An aspartate, held in a short loop between a strand and a helix, placed a negative charge amid the arginines and hydrophobic side chains of this site on the Polycomb complex protein BMI-1-A. The binder facing it was a 66-residue miniprotein that made contact mainly through two helices. All structures and binding effects described here were computed, and none was measured.

Target: MSLLKMPLQQLNPHIMCVLCAGYLVDATTIIECLHSFCRSCIVKYLQSSHHCPVCDAEVHKTKPLLHIRPDRPLQDIVNKLVPGLVYDETQSPPGIRRKDRKRRHCSHR

Starting binder: PPEVEIDDPEEWARFLAKYERLLQILAPMIRTLRARARRGDRAAAEDYREFRRLYRLIRRRIEAAQ

The predicted pose of the binder on its target:
């Protein structure tokens, strides 16, 4: 029964964080471009860059942390999908595993 | 405290479009599971119920945000 794996391939671009290569933890979205990251990942990234990690759009000239928002509907999607999709870890995307891809290790804050 | 995620109508419109796109991705998945469940696929029936519940949860969140 591989039907669940097909939805994962279509959903992953929308529910994964490019900074940690894991599923979103405390999904946080940049207002200007709507790209989403784990809260801790984007907060740390914005300490050294004021631009979106995906599209390089300027988040804000001086105070980028005021231009991100918690994205609770997106996090609800992730929370509902990931327990069922993570059961089959051996079919996770190749190449991401060389980094720390543990989904929960993306830090909770 | 900024517990309210979005307070700008323009931001809301963009976020709603994002959520609607996610529902569009889920809808054909749910239809496929339903069709297989109707043919007696018990695993698909279980998955159908789980993903249908997820679809309703997301819609409820969109409606609550409007």
């Amino acid at each position: 029964m591989s039907l669940l794996k097909m939805p994962l391939q279509q959903l992953n671009p929308h529910i994964m964080c490019v900074l940690c290569a894991g599923y979103l933890v405390d999904a946080t979205t940049i207002i200007e471009c709507l790209h989403s990251f784990c809260r801790s990942c984007i907060v740390k990234y914005l300490q050294s860059s004021h631009h979106c990690p995906v599209c390089d759009a300027e988040v804000h000239k001086t105070k980028p942390l005021l231009h991100i928002r918690p994205d609770r509907p997106l996090q609800d999607i992730v929370n509902k999908l990931v327990p069922g999709l993570v059961y089959d870890e051996t079919q996770s995307p190749p190449g991401i595993r060389r980094k720390d891809r543990k989904r929960r290790h993306c830090s909770h804050r | 405290p900024p517990e309210v995620e979005i307070d700008d109508p323009e931001e809301w419109a963009r976020f709603l479009a994002k959520y609607e796109r996610l529902l569009q991705i889920l809808a054909p998945m749910i239809r496929t599971l339903r069709a297989r469940a109707r043919r007696g696929d018990r695993a698909a029936a279980e998955d159908y119920r789980e993903f249908r519940r997820l679809y309703r949860l997301i819609r409820r969140r969109i409606e609550a945000a409007q």

The first mutant carried F15W, in the binder's first helix, where phenylalanine had rested on the target's strand residues T29 and L34. Predicted binding was improved. Tryptophan kept those contacts and also reached the target's R69 and the loop aspartate, D71, probably because its broader ring covered more of the surface. This mutant became the current lead.

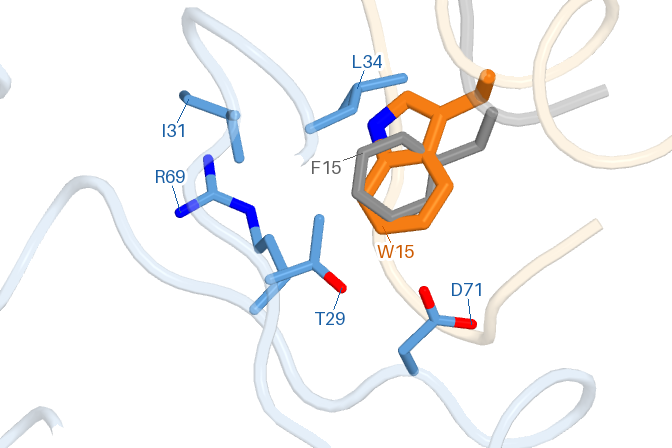
F15W, with the old side chain in gray, the new one in orange, and target residues T29, I31, L34, R69 and D71 in blue. Here and below, any dashes link polar atoms that lie close in one sampled model; a bond that most other predictions lack is treated as absent in the text.

Farther along that helix, M29G removed a methionine lying against the target's P7, L11 and L81. The mutation reduced predicted binding. Glycine only grazed the target's M6, and it likely cost both hydrophobic contact and helix stability.

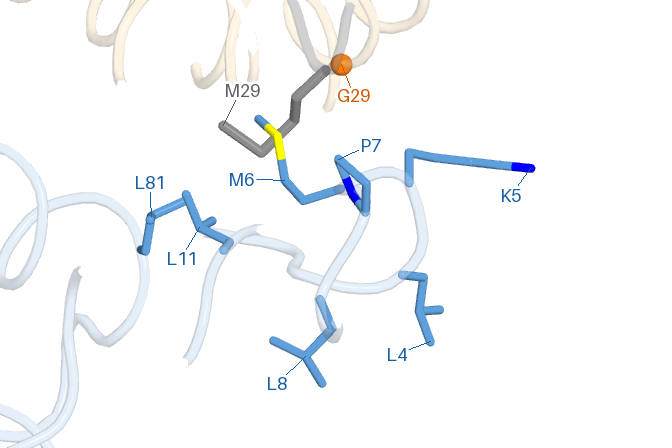
M29G near target residues P7, L11 and L81.

Y19L replaced a first-helix tyrosine that hydrogen-bonded to the target's D71 and lay against D71 and P73. Predicted binding was greatly reduced, and no reliable complex emerged. Leucine offered neither a ring nor a hydrogen-bond donor, and either could have mattered.

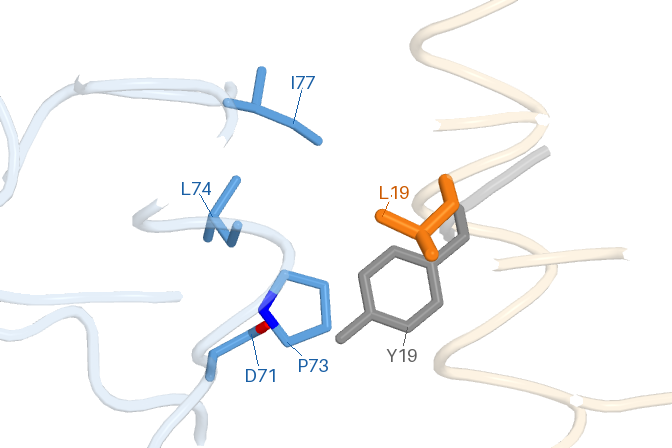
Y19L with target residues D71, P73, L74 and I77.

L22V/L26F/F51W/R61N spanned both helices. On the target, the binder's L22 had touched H14 and I77, L26 had touched L11 and I77, F51 had met K80 and L81, and R61 had brushed P73. A large reduction in predicted binding followed. The binder could not be placed with confidence, and no single mutation could be blamed.

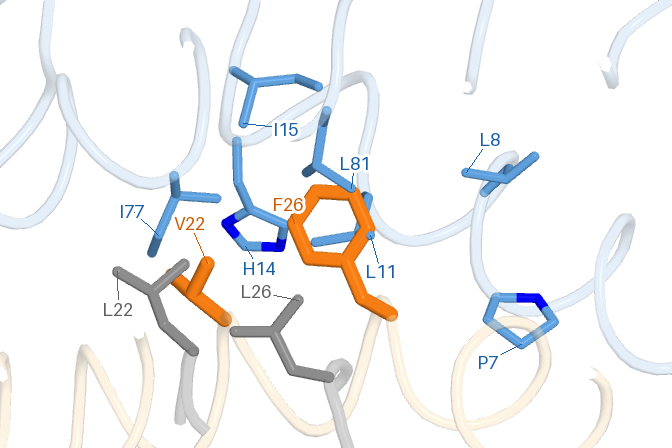
L26F and L22V, laid onto the earlier pose, near target residues L11, H14 and I77.

F51I changed the second-helix phenylalanine that sat against the target's K80 and L81. Predicted binding was improved, making this the current lead. Isoleucine touched the same residues, so the contacts did not explain the gain.

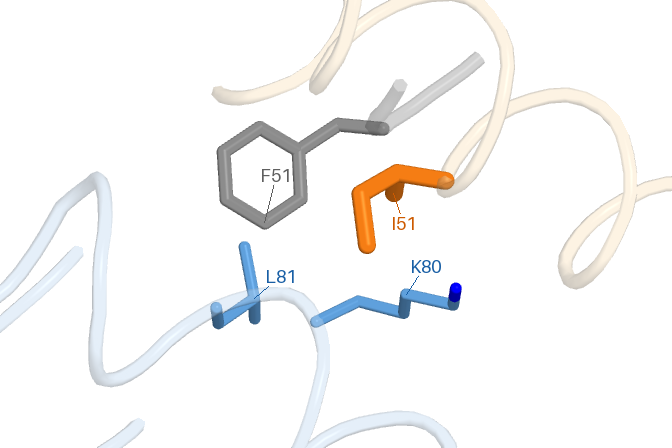
F51I beside target residues K80 and L81.

K18H altered a first-helix lysine that hydrogen-bonded to the target's T29, S36 and L34 backbone and formed a salt bridge with D71. Here predicted binding was sharply reduced. Histidine still touched L34 and hydrogen-bonded to D71, but the rest of the network vanished, as did the bond from the binder's R14 to the target's I31 backbone. In these surroundings, a shorter, largely neutral side chain apparently could not replace lysine's reach and charge.

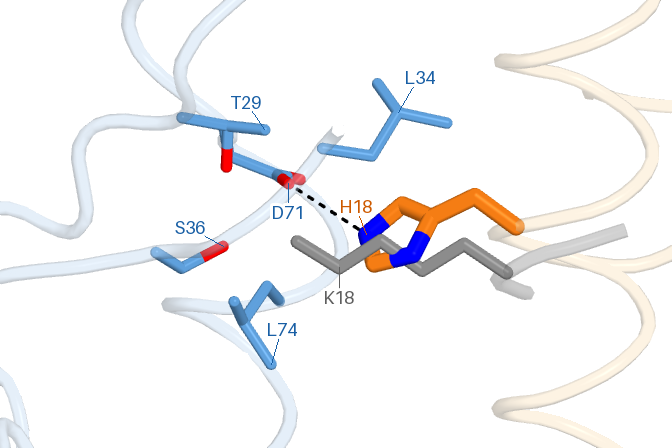
K18H among target residues T29, L34, S36 and D71.

In a loop near the binder's N terminus, E3D shortened a glutamate that leaned on the target's R72. The mutant showed improved predicted binding and became the current lead. Aspartate made no lasting contact, while the binder's distant R36 gained a salt bridge with the target's E89, leaving the cause unclear.

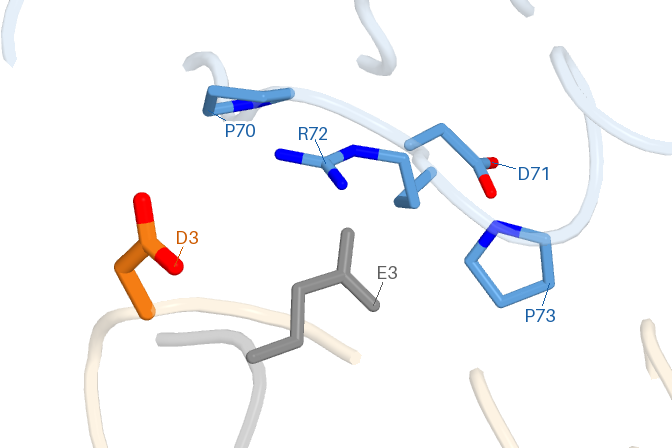
E3D near target residues P70, D71, R72 and P73.

W15L exchanged the tryptophan that covered the target's T29, L34, R69 and D71. Predicted binding was greatly reduced. Leucine retained only L34, which suggested that the position rewarded ring area, with tryptophan ahead of phenylalanine and leucine well behind.

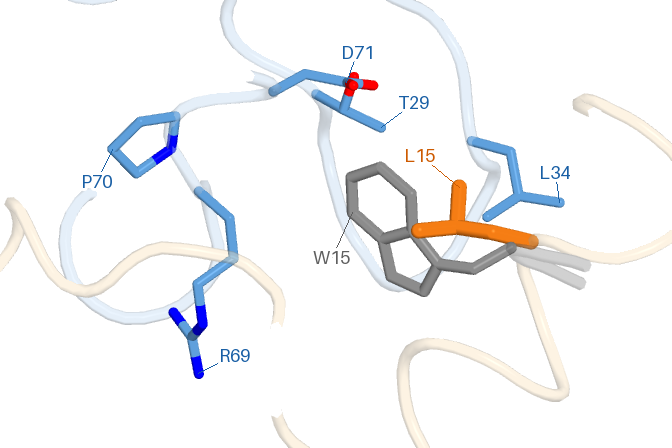
W15L with target residues T29, L34, R69 and D71.

I58L moved the branch point of a second-helix side chain nestled against the target's P73 and I77. The result was a large reduction in predicted binding. Leucine only skimmed both residues, so its shape probably fitted less closely in this arrangement of the helices.

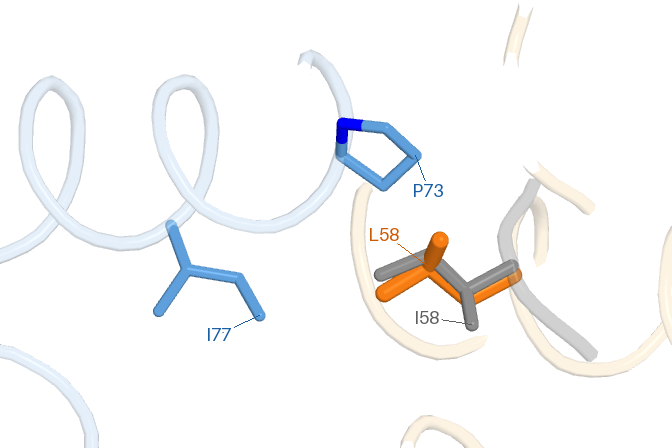
I58L facing target residues P73 and I77.

Next door, L57E put a charge where leucine had made no persistent contact with the target. Predicted binding was essentially unchanged, and the current lead stood. Glutamate found no partner either, which probably explained the indifference.

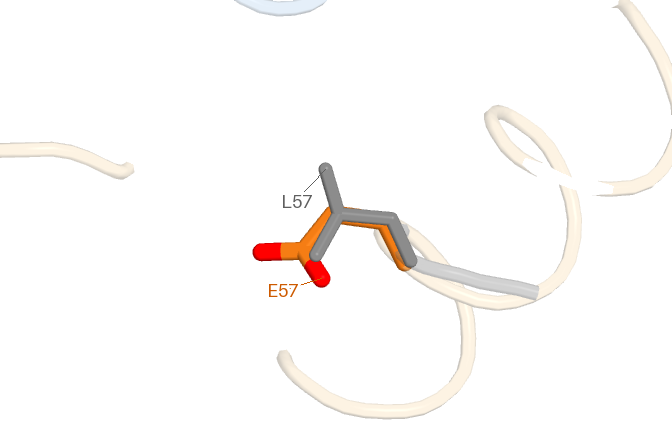
L57E, with no target residue close enough to be drawn.

E50W replaced a second-helix glutamate lying against the target's K80. This strongly reduced predicted binding. Tryptophan still touched K80, but the binder's I25 and P28 lost the target's P7. The bulky ring may have disturbed the seating of the helices.

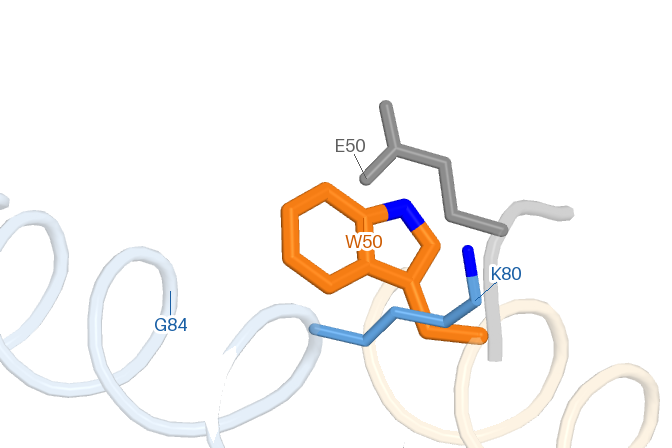
E50W near target residues K80 and G84.

In W15L/L22G/D47I/L54R, the binder's W15 had covered the target patch around L34, and L22 had touched the target's H14. Its D47 had formed a salt bridge with the target's R98, and L54 had lain on the target's D76 and K80. Predicted binding was greatly reduced, with no dependable pose. W15L had been damaging alone, and the other mutations could not be judged separately.

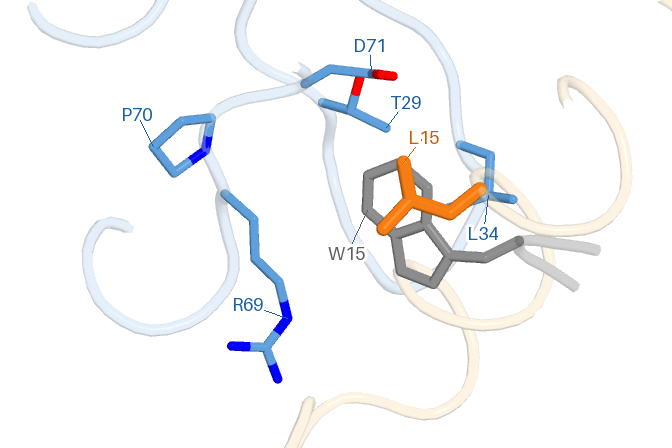
W15L, laid onto the earlier pose, with target residues T29, L34, R69 and D71.

E50L returned to the glutamate beside the target's K80. Predicted binding was reduced, though less than with tryptophan. The binder shifted, leucine met the target's L81 instead, and the binder's I25 traded the target's P7, Q10 and L11 for H14. Both substitutions at position 50 had removed an acid near K80, which may have contributed.

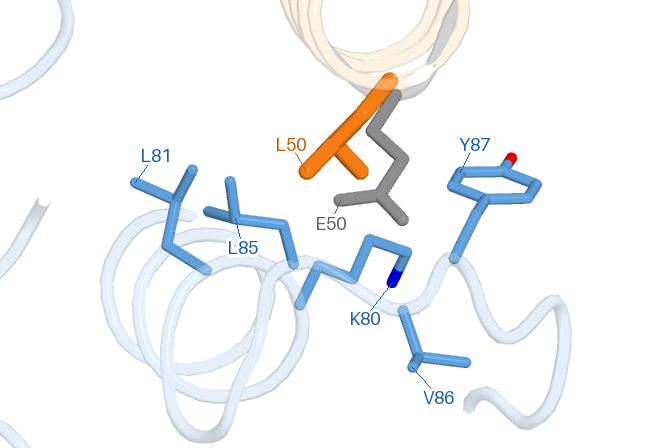
E50L, with the old binder laid onto the new pose, near target residues K80 and L81.

L26M/E50L/L57E/I58L combined a new first-helix mutation with three already tried. The binder's L26 had touched the target's I77, E50 had lain on K80, I58 had met P73 and I77, and L57 had had no partner. Together they improved predicted binding, and all were carried into the current lead. In a shifted pose, the binder's L50 lay on the target's K80 and L81, and E57 formed a salt bridge with K80, while M26 and L58 made only glancing contacts. E57 may have taken over as the acid beside K80, freeing position 50 to be hydrophobic. No mutation could be credited individually, and none of the three tested alone had helped.

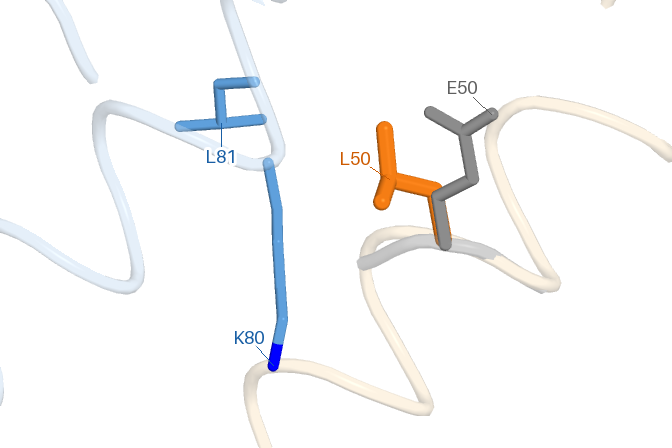
E50L, with the old binder laid onto the new pose, beside target residues K80 and L81.

E11Q/L22Q/L50A/R61K again involved both helices. The binder's E11 and R61 had formed salt bridges with the target's R69 and D76, respectively, while L22 had touched the target's H14 and L50 its K80 and L81. Predicted binding was sharply reduced, and no credible complex was obtained. Losing a charge pair along with hydrophobic surface was a plausible cause, though the effects were inseparable.

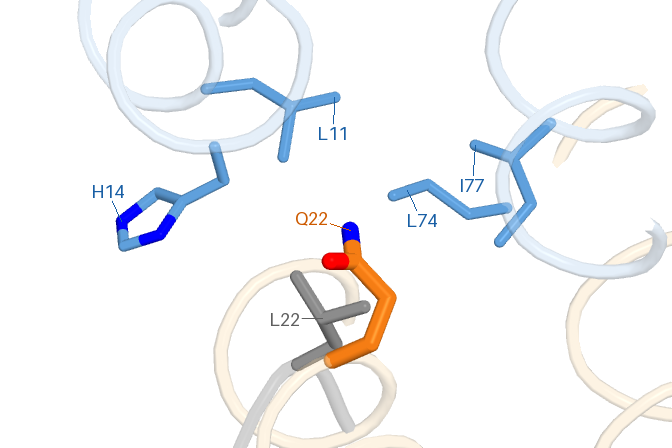
L22Q near target residues L11, H14, L74 and I77.

R14L/K18H/Y19W/M29I lay wholly in the first helix. The binder's R14 had hydrogen-bonded to the target's I31 backbone, K18 had held its network around D71, Y19 had bonded to D71, and M29 had touched the target's L8, Q10 and L11. Predicted binding was about unchanged, so the current lead was kept. The binder's L14 merely brushed the target's L34, but H18 and W19 both hydrogen-bonded to D71, and I29 added the target's P7. Histidine, costly on its own earlier, was tolerated here, perhaps because other changes compensated.

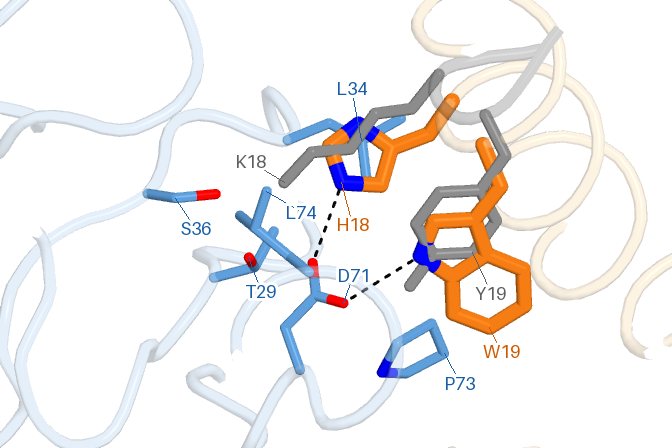
K18H and Y19W with target residues T29, L34, S36, D71 and P73.

Y19N put a small amide in place of the tyrosine that bonded to the target's D71 and rested on P73. Predicted binding was greatly reduced. The pose moved, and asparagine held no stable contact. Taken with the leucine and tryptophan mutants, this suggested a need for an aromatic side chain long enough to deliver a hydrogen bond to D71.

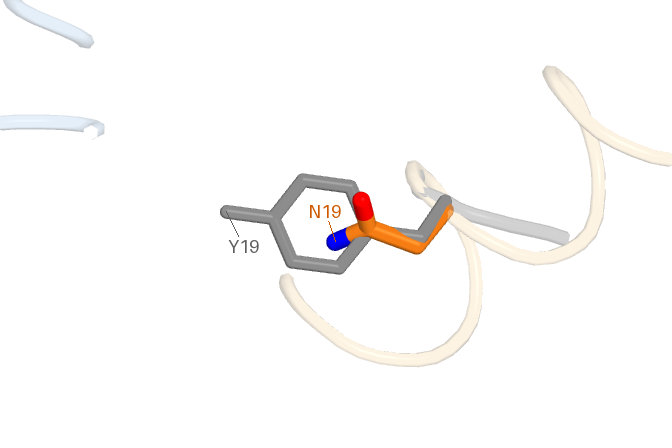
Y19N, with the old binder laid onto the new pose and no target residue close enough to be drawn.

The best design overall was E3D/F15W/L26M/E50L/F51I/L57E/I58L. Its predicted binding was greatly improved over the start, and its interface was modelled with confidence.

Final binder: PPDVEIDDPEEWARWLAKYERLLQIMAPMIRTLRARARRGDRAAAEDYRLIRRLYRELRRRIEAAQ

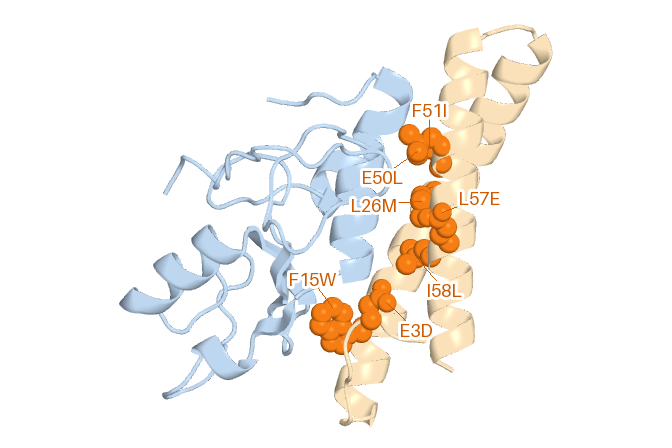
The final complex, with the target in pale blue, the binder in pale orange, and side chains that differ from the start as orange spheres.

For this target, the predictions favored a cluster of first-helix side chains around its D71: a broad ring at binder position 15, lysine at 18, and an aromatic hydrogen-bond donor at 19. Hydrophobic side chains at binder positions 22, 25, 29, 50, 51 and 54 covered the target's helices, including L8, L11, H14, I77 and L81, with isoleucine preferred to phenylalanine at 51. The binder's E11, E57 and R61 paired with the target's R69, K80 and D76, although these salt bridges were not tested in isolation. The predictions disfavored leucine at binder position 15, leucine or asparagine at 19, glycine at 29 and tryptophan at 50. Histidine at 18 and leucine at 50 or 58 were costly as single mutations and acceptable only in combination with other changes.